Target: putative 3-ketoacyl-acyl carrier protein reductase from leotiomyceta, possibly a single domain of the protein.

Target sequence: MTDNNIKGRLALITGASGGIGAACARDLAIRGLHLALTYWKNKNALLDVVSKIRALTPETSKLRISIHQVDLSQVDQITRLFDEIRDHHHKHIDILVSNAGYGKRIVNIWYETTRDKIIR

Starting binder sequence: RDLILIVPPHSSNNPDVEVTARAKVNGFKEGEPTEIEIKVRKKGEPEKTIRKTVKTLAELLAALQ

Predicted starting complex, target first:
């Protein structure tokens, strides 16, 4: 069932090569959103996700889907990522799925933040 | 235009920590300061709220990493 309020908008999904990220990519594609998808090391897994999305419906086969290699622990690569997305899609991002939680940087950020409970 | 932010729960590489992060973004505007709330739940402990201020979507993504 298509939600016409978000159809044609752009979603960025980090860590889209499998698991929850791939499921989010599929669901947003069915809803008619264009996609910017990231991976770090396993490009082939992400290409497989894209291939499966394009095979779902005639509408999903026509979506603009971009693929971006990014190490999200590196802030300069995050800046470059947004430049790439803007250059590819020429659209603002309306949905951000921040799913790349398996990187060491993600764990360290949460871990360091939660250590504040050690008497400040 | 409002940003829809989704931060799925993660299994961390630390088996003693279960982190569920939610970020609430009210009225996000690129270039203007926006307060975000990150809610963190460590297994067996009460949920904590961490507030940060970001000005760009790139800063928001970096803060969630």
């Amino acid at each position: 069932m298509t939600d016409n309020n978000i159809k044609g908008r752009l979603a960025l999904i980090t860590g889209a090569s499998g698991g929850i990220g791939a499921a989010c990519a599929r669901d947003l594609a069915i809803r008619g959103l264009h996609l910017a998808l990231t991976y770090w090391k396993n490009k082939n897994a992400l290409l497989d996700v894209v291939s499966k999305i394009r095979a779902l419906t005639p509408e999903t086969s026509k979506l603009r889907i971009s693929i971006h290699q990014v190490d999200l622990s590196q802030v300069d690569q995050i800046t470059r990522l947004f430049d790439e997305i803007r250059d590819h899609h020429h659209k603002h991002i309306d949905i951000l799925v921040s799913n790349a939680g398996y990187g060491k940087r993600i764990v360290n950020i949460w871990y360091e933040t939660t250590r504040d409970k050690i008497i400040r | 235009r409002d940003l829809i932010l989704i931060v799925p729960p993660h299994s961390s590489n630390n088996p003693d920590v279960e982190v569920t992060a939610r970020a609430k973004v009210n009225g996000f505007k690129e270039g203007e300061p926006t307060e975000i709330e990150i809610k963190v739940r460590k297994k067996g402990e009460p949920e904590k709220t961490i507030r940060k201020t970001v000005k760009t979507l790139a800063e928001l993504l970096a803060a969630l990493q």

All structures and binding effects described here are computed predictions, and none has been measured.

## Candidate 1: positions 3 and 21

Changing the binder's leucine 3 to histidine and alanine 21 to leucine is predicted to diminish binding. Leu3, in the first strand, rests against target Asp94, while Ala21, in the second, has no consistent partner on the target. The variant cannot be placed reliably, so its contacts are unknown. A more polar residue at 3 or extra bulk at 21 could be responsible. The starting design remains the incumbent.

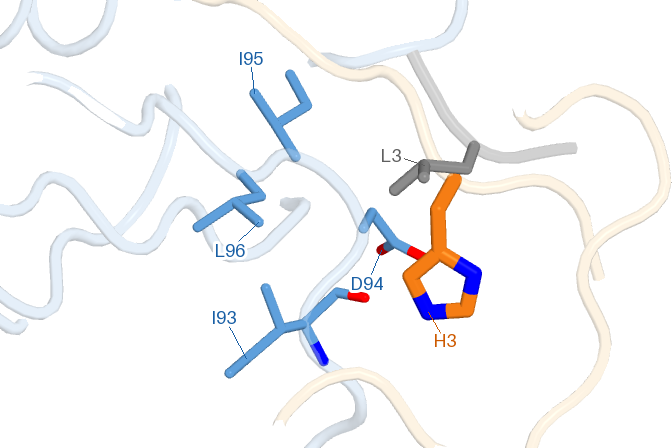
Leucine 3 to histidine near target Ile93, Asp94, Ile95 and Leu96, with the old side chain gray, the new one orange and target residues blue. Only one of the repeated predictions is pictured each time, with dashes for its possible hydrogen bonds; the text counts only contacts that most of the models share.

## Candidate 2: position 7

With valine 7 to isoleucine, the modelled interaction is essentially unchanged. In the first strand, Val7 only grazes target Ser98, whereas Ile7 lies against target Tyr111 in a shifted pose. An aromatic ring is a reasonable partner for the longer hydrocarbon, but the contact brings no net advantage and the edit is dropped.

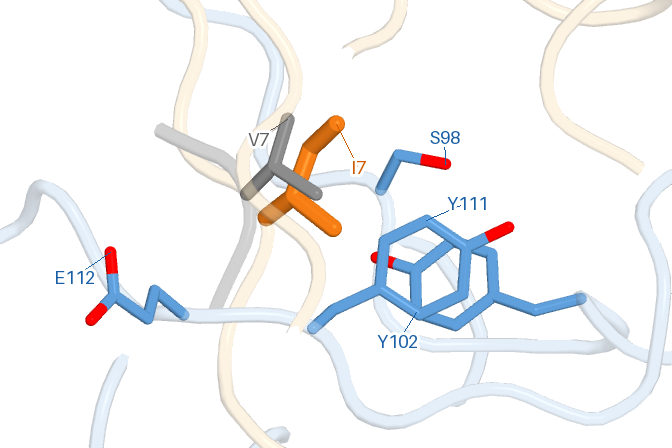
Valine 7 to isoleucine, with target Ser98, Tyr102, Tyr111 and Glu112.

## Candidate 3: position 61

Leucine 61 to asparagine is strongly disfavored by the calculation. From the binder's helix, Leu61 fits against target Thr14, Leu72 and Phe82, a largely nonpolar patch. With asparagine, no dependable pose emerges. The likely reason is that a small amide covers this surface poorly and finds few hydrogen-bond partners to replace water. Leucine stays.

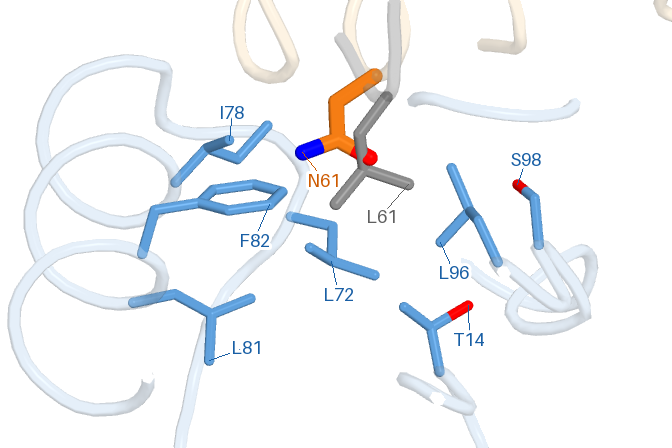
Leucine 61 to asparagine, overlaid on the earlier design's pose, with target residues including Thr14, Leu72 and Phe82.

## Candidate 4: position 10

Histidine 10 to arginine makes little difference to predicted binding. His10, in the loop after the first strand, has no persistent target contact. Arg10 hydrogen-bonds to the backbone of target Ala100 and leans on Ile106. However, the pose moves and binder Gln65 loses its hydrogen bond to target Ser98. Gain and loss may cancel, and the incumbent stands.

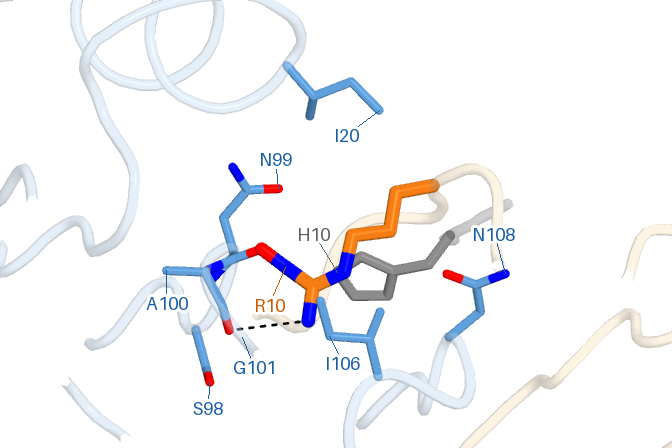
Histidine 10 to arginine, with target residues including Ser98, Ala100 and Ile106.

## Candidate 5: position 52

The modelled interaction gets stronger with lysine 52 to isoleucine. Lys52, in the fourth strand, makes no lasting contact, but Ile52 meets Ile109 on a target helix. Pairing nonpolar side chains plausibly explains the gain, and isoleucine also suits a strand. Elsewhere, binder Arg1 settles against target His92, and binder Gln65 exchanges its hydrogen bond to Ser98 for a backbone bond with Lys104. This candidate becomes the incumbent.

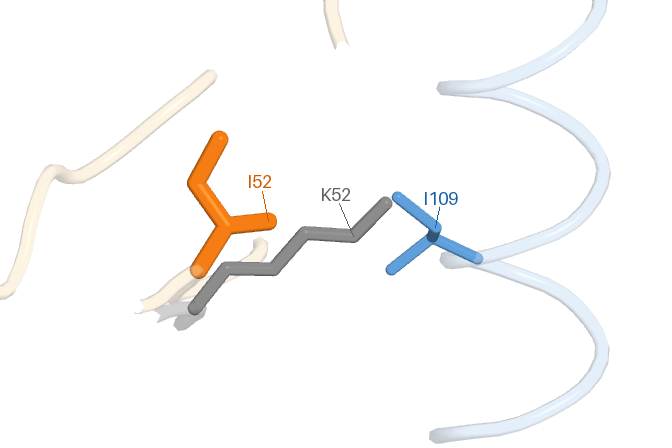
Lysine 52 to isoleucine beside target Ile109, with the old binder overlaid on the new pose.

## Candidate 6: positions 17 and 58

Together, valine 17 to leucine and alanine 58 to valine are computed to be highly unfavorable. In the incumbent, loop residue Val17 touches target Val107 and helix residue Ala58 sits against target Phe82. The variant has no trustworthy pose. Valine's branch close to the backbone suits helices poorly and might crowd Phe82, but the two edits cannot be separated. Neither is kept.

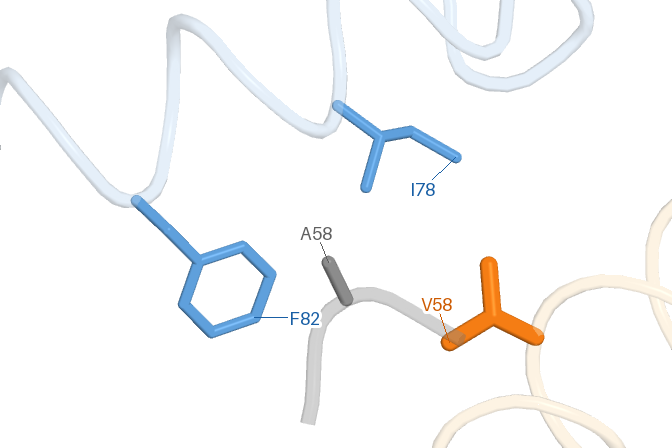
Alanine 58 to valine, overlaid on the earlier design's pose, near target Ile78 and Phe82.

## Candidate 7: position 57

Leucine 57 to glutamate leaves predicted binding about level. Leu57, in the helix, contacts target Phe82 and Ile93. Glu57 retains both, adds a salt bridge to Arg86, and hydrogen-bonds to His92 and the Ile93 backbone. Binder Leu3 and Glu30 gain some packing, while binder Ile38 loses target Ile106.

Position 57 appears to lie at the rim of the nonpolar patch, where a charged tip can find partners. Those bonds may only repay the cost of taking the carboxylate out of water. The incumbent keeps leucine.

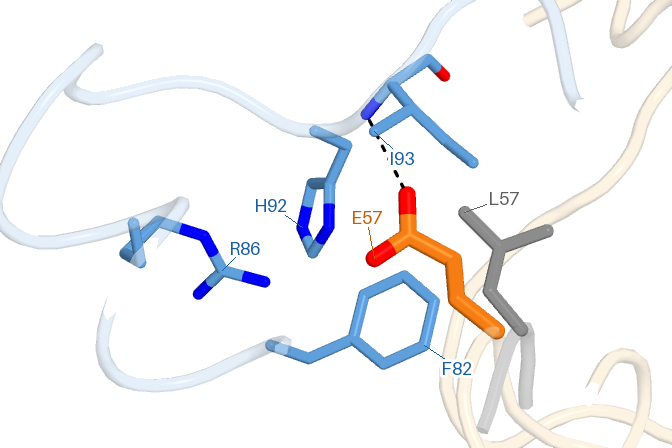
Leucine 57 to glutamate, with target Phe82, Arg86, His92 and Ile93.

## Candidate 8: position 7

The candidate carrying valine 7 to alanine is predicted to bind more weakly. Both side chains merely brush target Ser98, and binder Lys42 even gains contact with target Trp110, so the contacts do not explain the loss. Since isoleucine is tolerated here, a branched residue may help hold the first strand in shape. Valine is retained.

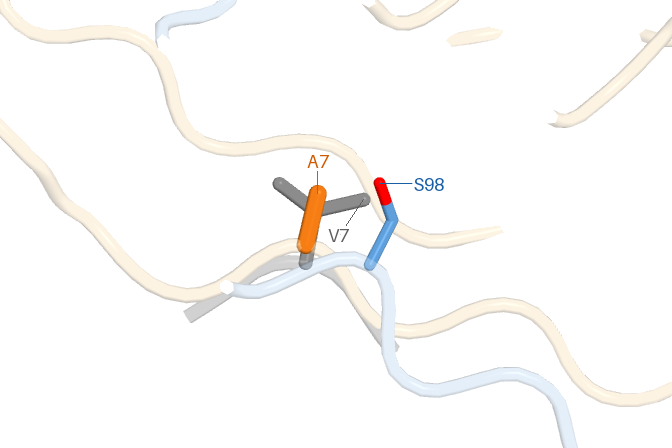
Valine 7 to alanine beside target Ser98.

## Candidate 9: position 24

The calculation is indifferent to lysine 24 to arginine. Neither residue engages the target steadily from this site in the second strand, and the positive charge is preserved. The edit is not carried forward.

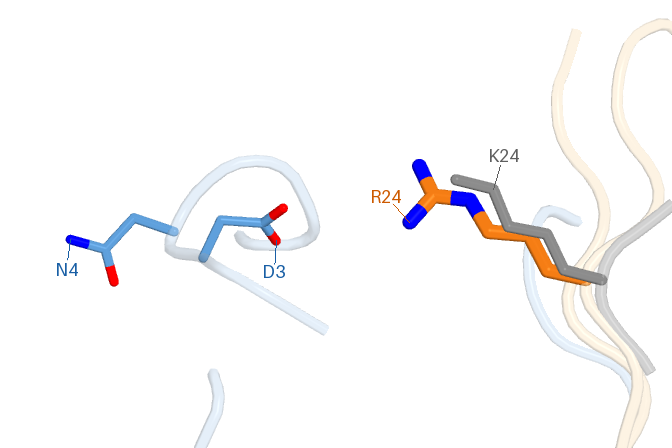
Lysine 24 to arginine, with target Asp3 and Asn4.

## Candidate 10: positions 57 and 60

Leucine 57 to glutamine combined with leucine 60 to arginine makes the modelled interaction much weaker. The incumbent's helix sets Leu57 against target Phe82 and Ile93, and Leu60 against target Leu96. The variant's placement is too uncertain to read. Because 57 accepts glutamate, suspicion falls more on putting a charge beside Leu96, although Arg60 is never tried alone. Both leucines stay.

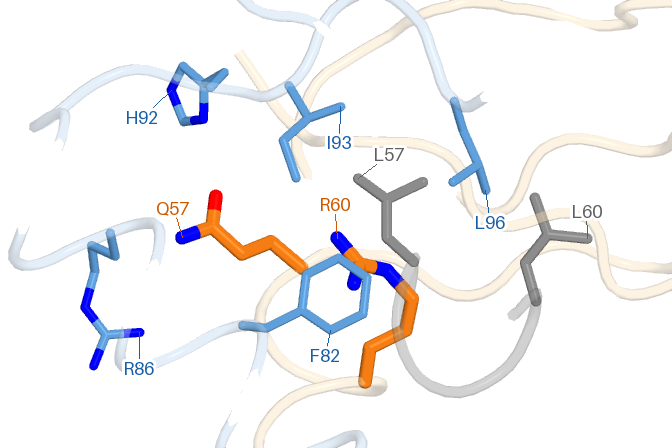
Leucine 57 to glutamine and leucine 60 to arginine, overlaid on the earlier design's pose, with target Phe82, Arg86, His92, Ile93 and Leu96.

## Candidate 11: positions 1 and 50

Arginine 1 to histidine, paired with isoleucine 50 to valine, is predicted to boost binding. At the start of the first strand, His1 keeps the contact with target His92 but gives up arginine's salt bridge to Asp94. In the fourth strand, Val50 touches the same target residues as Ile50: Ile106, Ile109 and Trp110.

Other binder residues gain contacts: Lys42 with target Trp110, Ile52 with Ile106, and Leu64 with Gly103 through a backbone hydrogen bond. The smaller valine may let the target helix seat more closely, but neither edit can be credited alone. Both enter the incumbent.

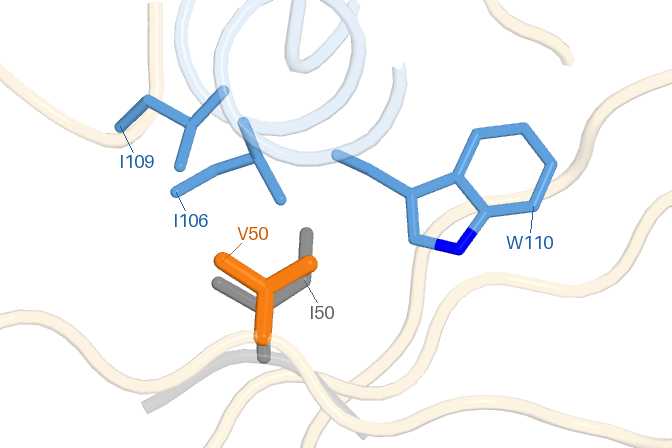
Isoleucine 50 to valine against target Ile106, Ile109 and Trp110.

## Candidate 12: position 48

Predicted binding holds steady with lysine 48 to arginine. Either side chain lies along target Trp110 from the fourth strand, as long cationic residues often do on aromatic rings. Arginine also approaches the like charge of target Lys117, which may offset a new hydrogen bond from binder His1 to the target's Ile93 backbone. Lysine remains.

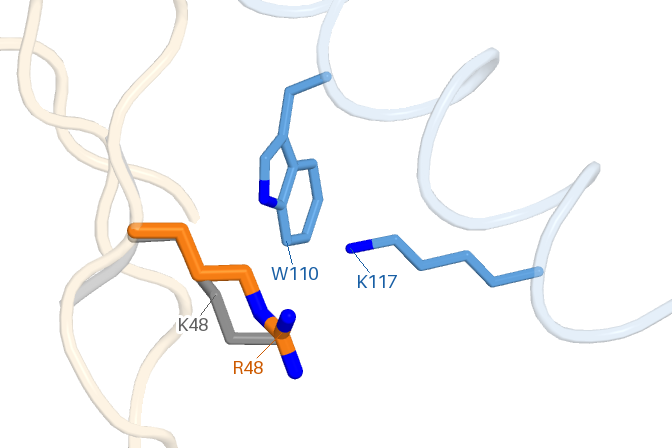
Lysine 48 to arginine, with target Trp110 and Lys117.

## Candidate 13: positions 3 and 58

Leucine 3 to isoleucine plus alanine 58 to glutamate is computed to be roughly neutral. Leu3 by now only skims target Ile93 through Leu96, and Ile3 skims just Ile93 and Asp94. Glu58 preserves alanine's contact with target Phe82 and hydrogen-bonds to Thr79. Position 58 therefore seems to have room for a longer, flexible residue, so size alone is a poor explanation for candidate 6. The incumbent is unchanged.

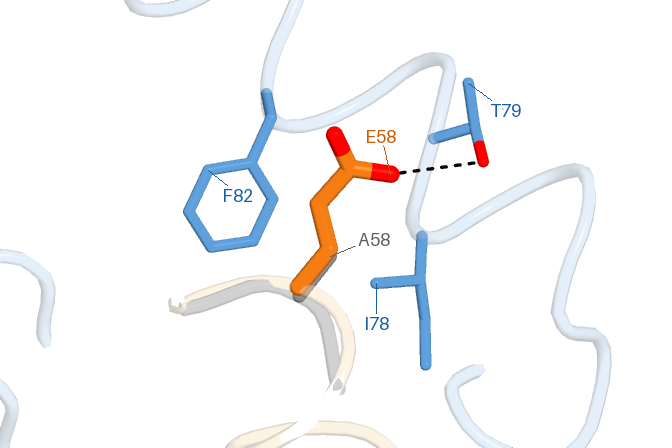
Alanine 58 to glutamate, with target Ile78, Thr79 and Phe82.

## Candidate 14: position 63

Alanine 63 to tyrosine neither strengthens nor weakens the modelled interaction appreciably. Near the end of the helix, Ala63 makes glancing contact with target Arg105 and Ile106. The tyrosine ring reaches Ile109, but binder Leu64 loses its backbone bond to target Gly103, perhaps cancelling the added packing. The edit is set aside.

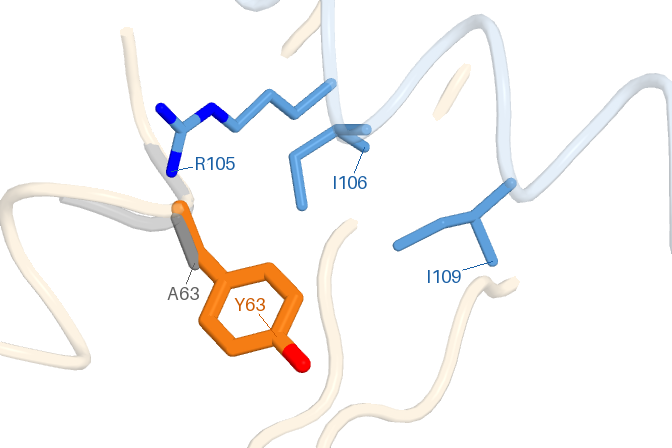
Alanine 63 to tyrosine, with target Arg105, Ile106 and Ile109.

## Candidate 15: position 17

Valine 17 to arginine is favored by the calculation. This loop position trades valine's contact with target Val107 for arginine's with Tyr111, where a long chain and flat, charged tip can suit the aromatic ring. Binder Val7 now meets target Ile106, and binder His10 meets Tyr102 and Gly103. In exchange, binder Ile4 loses target Ile95, and binder Ile38 and Val50 lose Ile106. The benefit may come from this wider rearrangement as well as from arginine itself. This candidate is the new incumbent.

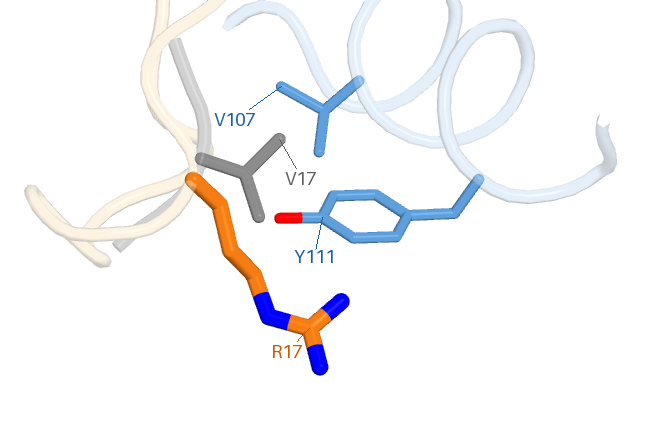
Valine 17 to arginine, with target Val107 and Tyr111.

## Candidate 16: position 4

Isoleucine 4 to serine has no clear effect on predicted binding. Both residues form backbone hydrogen bonds from the first strand to target Asp94 and Leu96, and binder Arg17 picks up target Val107 in the variant. With the Ile95 contact already gone, position 4 seems to contribute mainly through its backbone. Isoleucine stays.

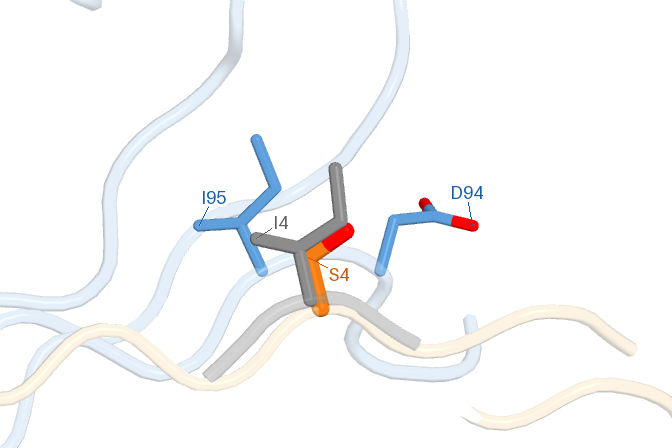
Isoleucine 4 to serine beside target Asp94 and Ile95.

## Candidate 17: position 2

For aspartate 2 to asparagine, the modelled interaction stays much the same. Either residue only grazes target Asp94 from the first strand, probably too lightly for removing the negative charge to matter. The edit is not adopted.

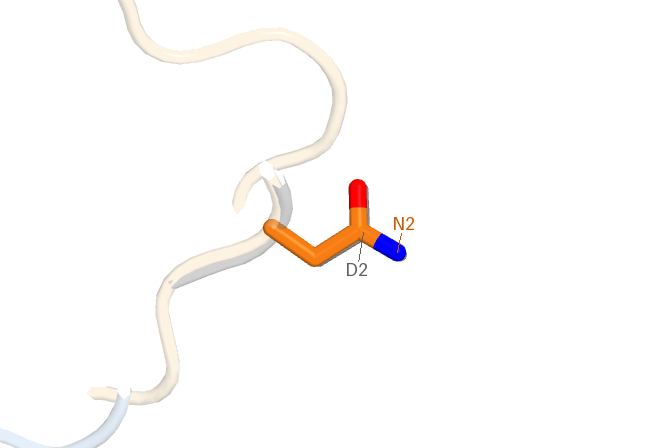
Aspartate 2 to asparagine, with no target residue close enough to be drawn.

## The resulting design

The best design is candidate 15, which is predicted to bind far more tightly than the start and has a confidently modelled interface. It carries arginine 1 to histidine, valine 17 to arginine, isoleucine 50 to valine and lysine 52 to isoleucine.

Final binder sequence: HDLILIVPPHSSNNPDREVTARAKVNGFKEGEPTEIEIKVRKKGEPEKTVRITVKTLAELLAALQ

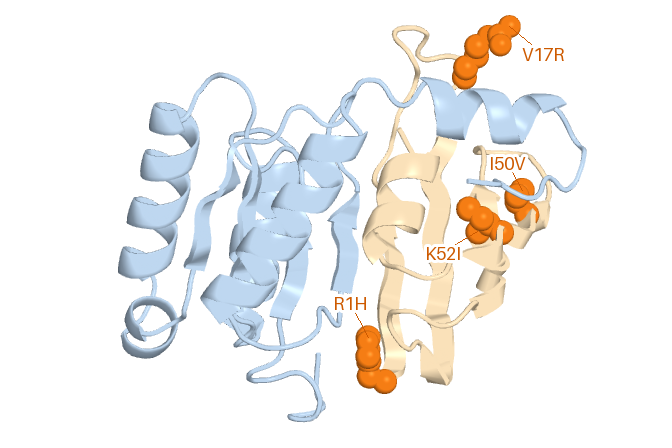
The whole final complex, with the target pale blue, the binder pale orange and the side chains that differ from the start as orange spheres.

## What the predictions favor

The predictions favor a binder strand paired with the target's strand, with the backbones of binder positions 4 and 6 bonding to target Asp94, Leu96 and Ser98. Binder Leu5, Ile6 and Pro8 add nonpolar packing around Leu96 and Val97. Position 7 does better with valine or isoleucine than with alanine.

On the binder's helix, the calculations favor leucine at 61 against target Thr14, Leu72 and Phe82, where a small polar residue is to be avoided. Leucine at 60 is the cautious choice. Positions 57 and 58 accept glutamate, which finds polar partners there, without a predicted gain.

The improvements gather mostly around the target helix bearing Ile106, Ile109, Trp110 and Tyr111. It favors branched nonpolar residues at binder positions 50 and 52, although Ile52's own contact does not persist in the final model. Binder Val19, Ala21 and Val40 also line this helix, while the long chains of Arg17, Lys42 and Lys48 lie against its aromatic rings.

The paired edits at 3 and 21, at 17 and 58, and at 57 and 60 in candidates 1, 6 and 10 are disfavored as combinations. Extra hydrogen bonds or salt bridges at the rim bring no predicted benefit by themselves, so the calculations favor preserving the strand pairing and nonpolar core while refining the fit to the target helix.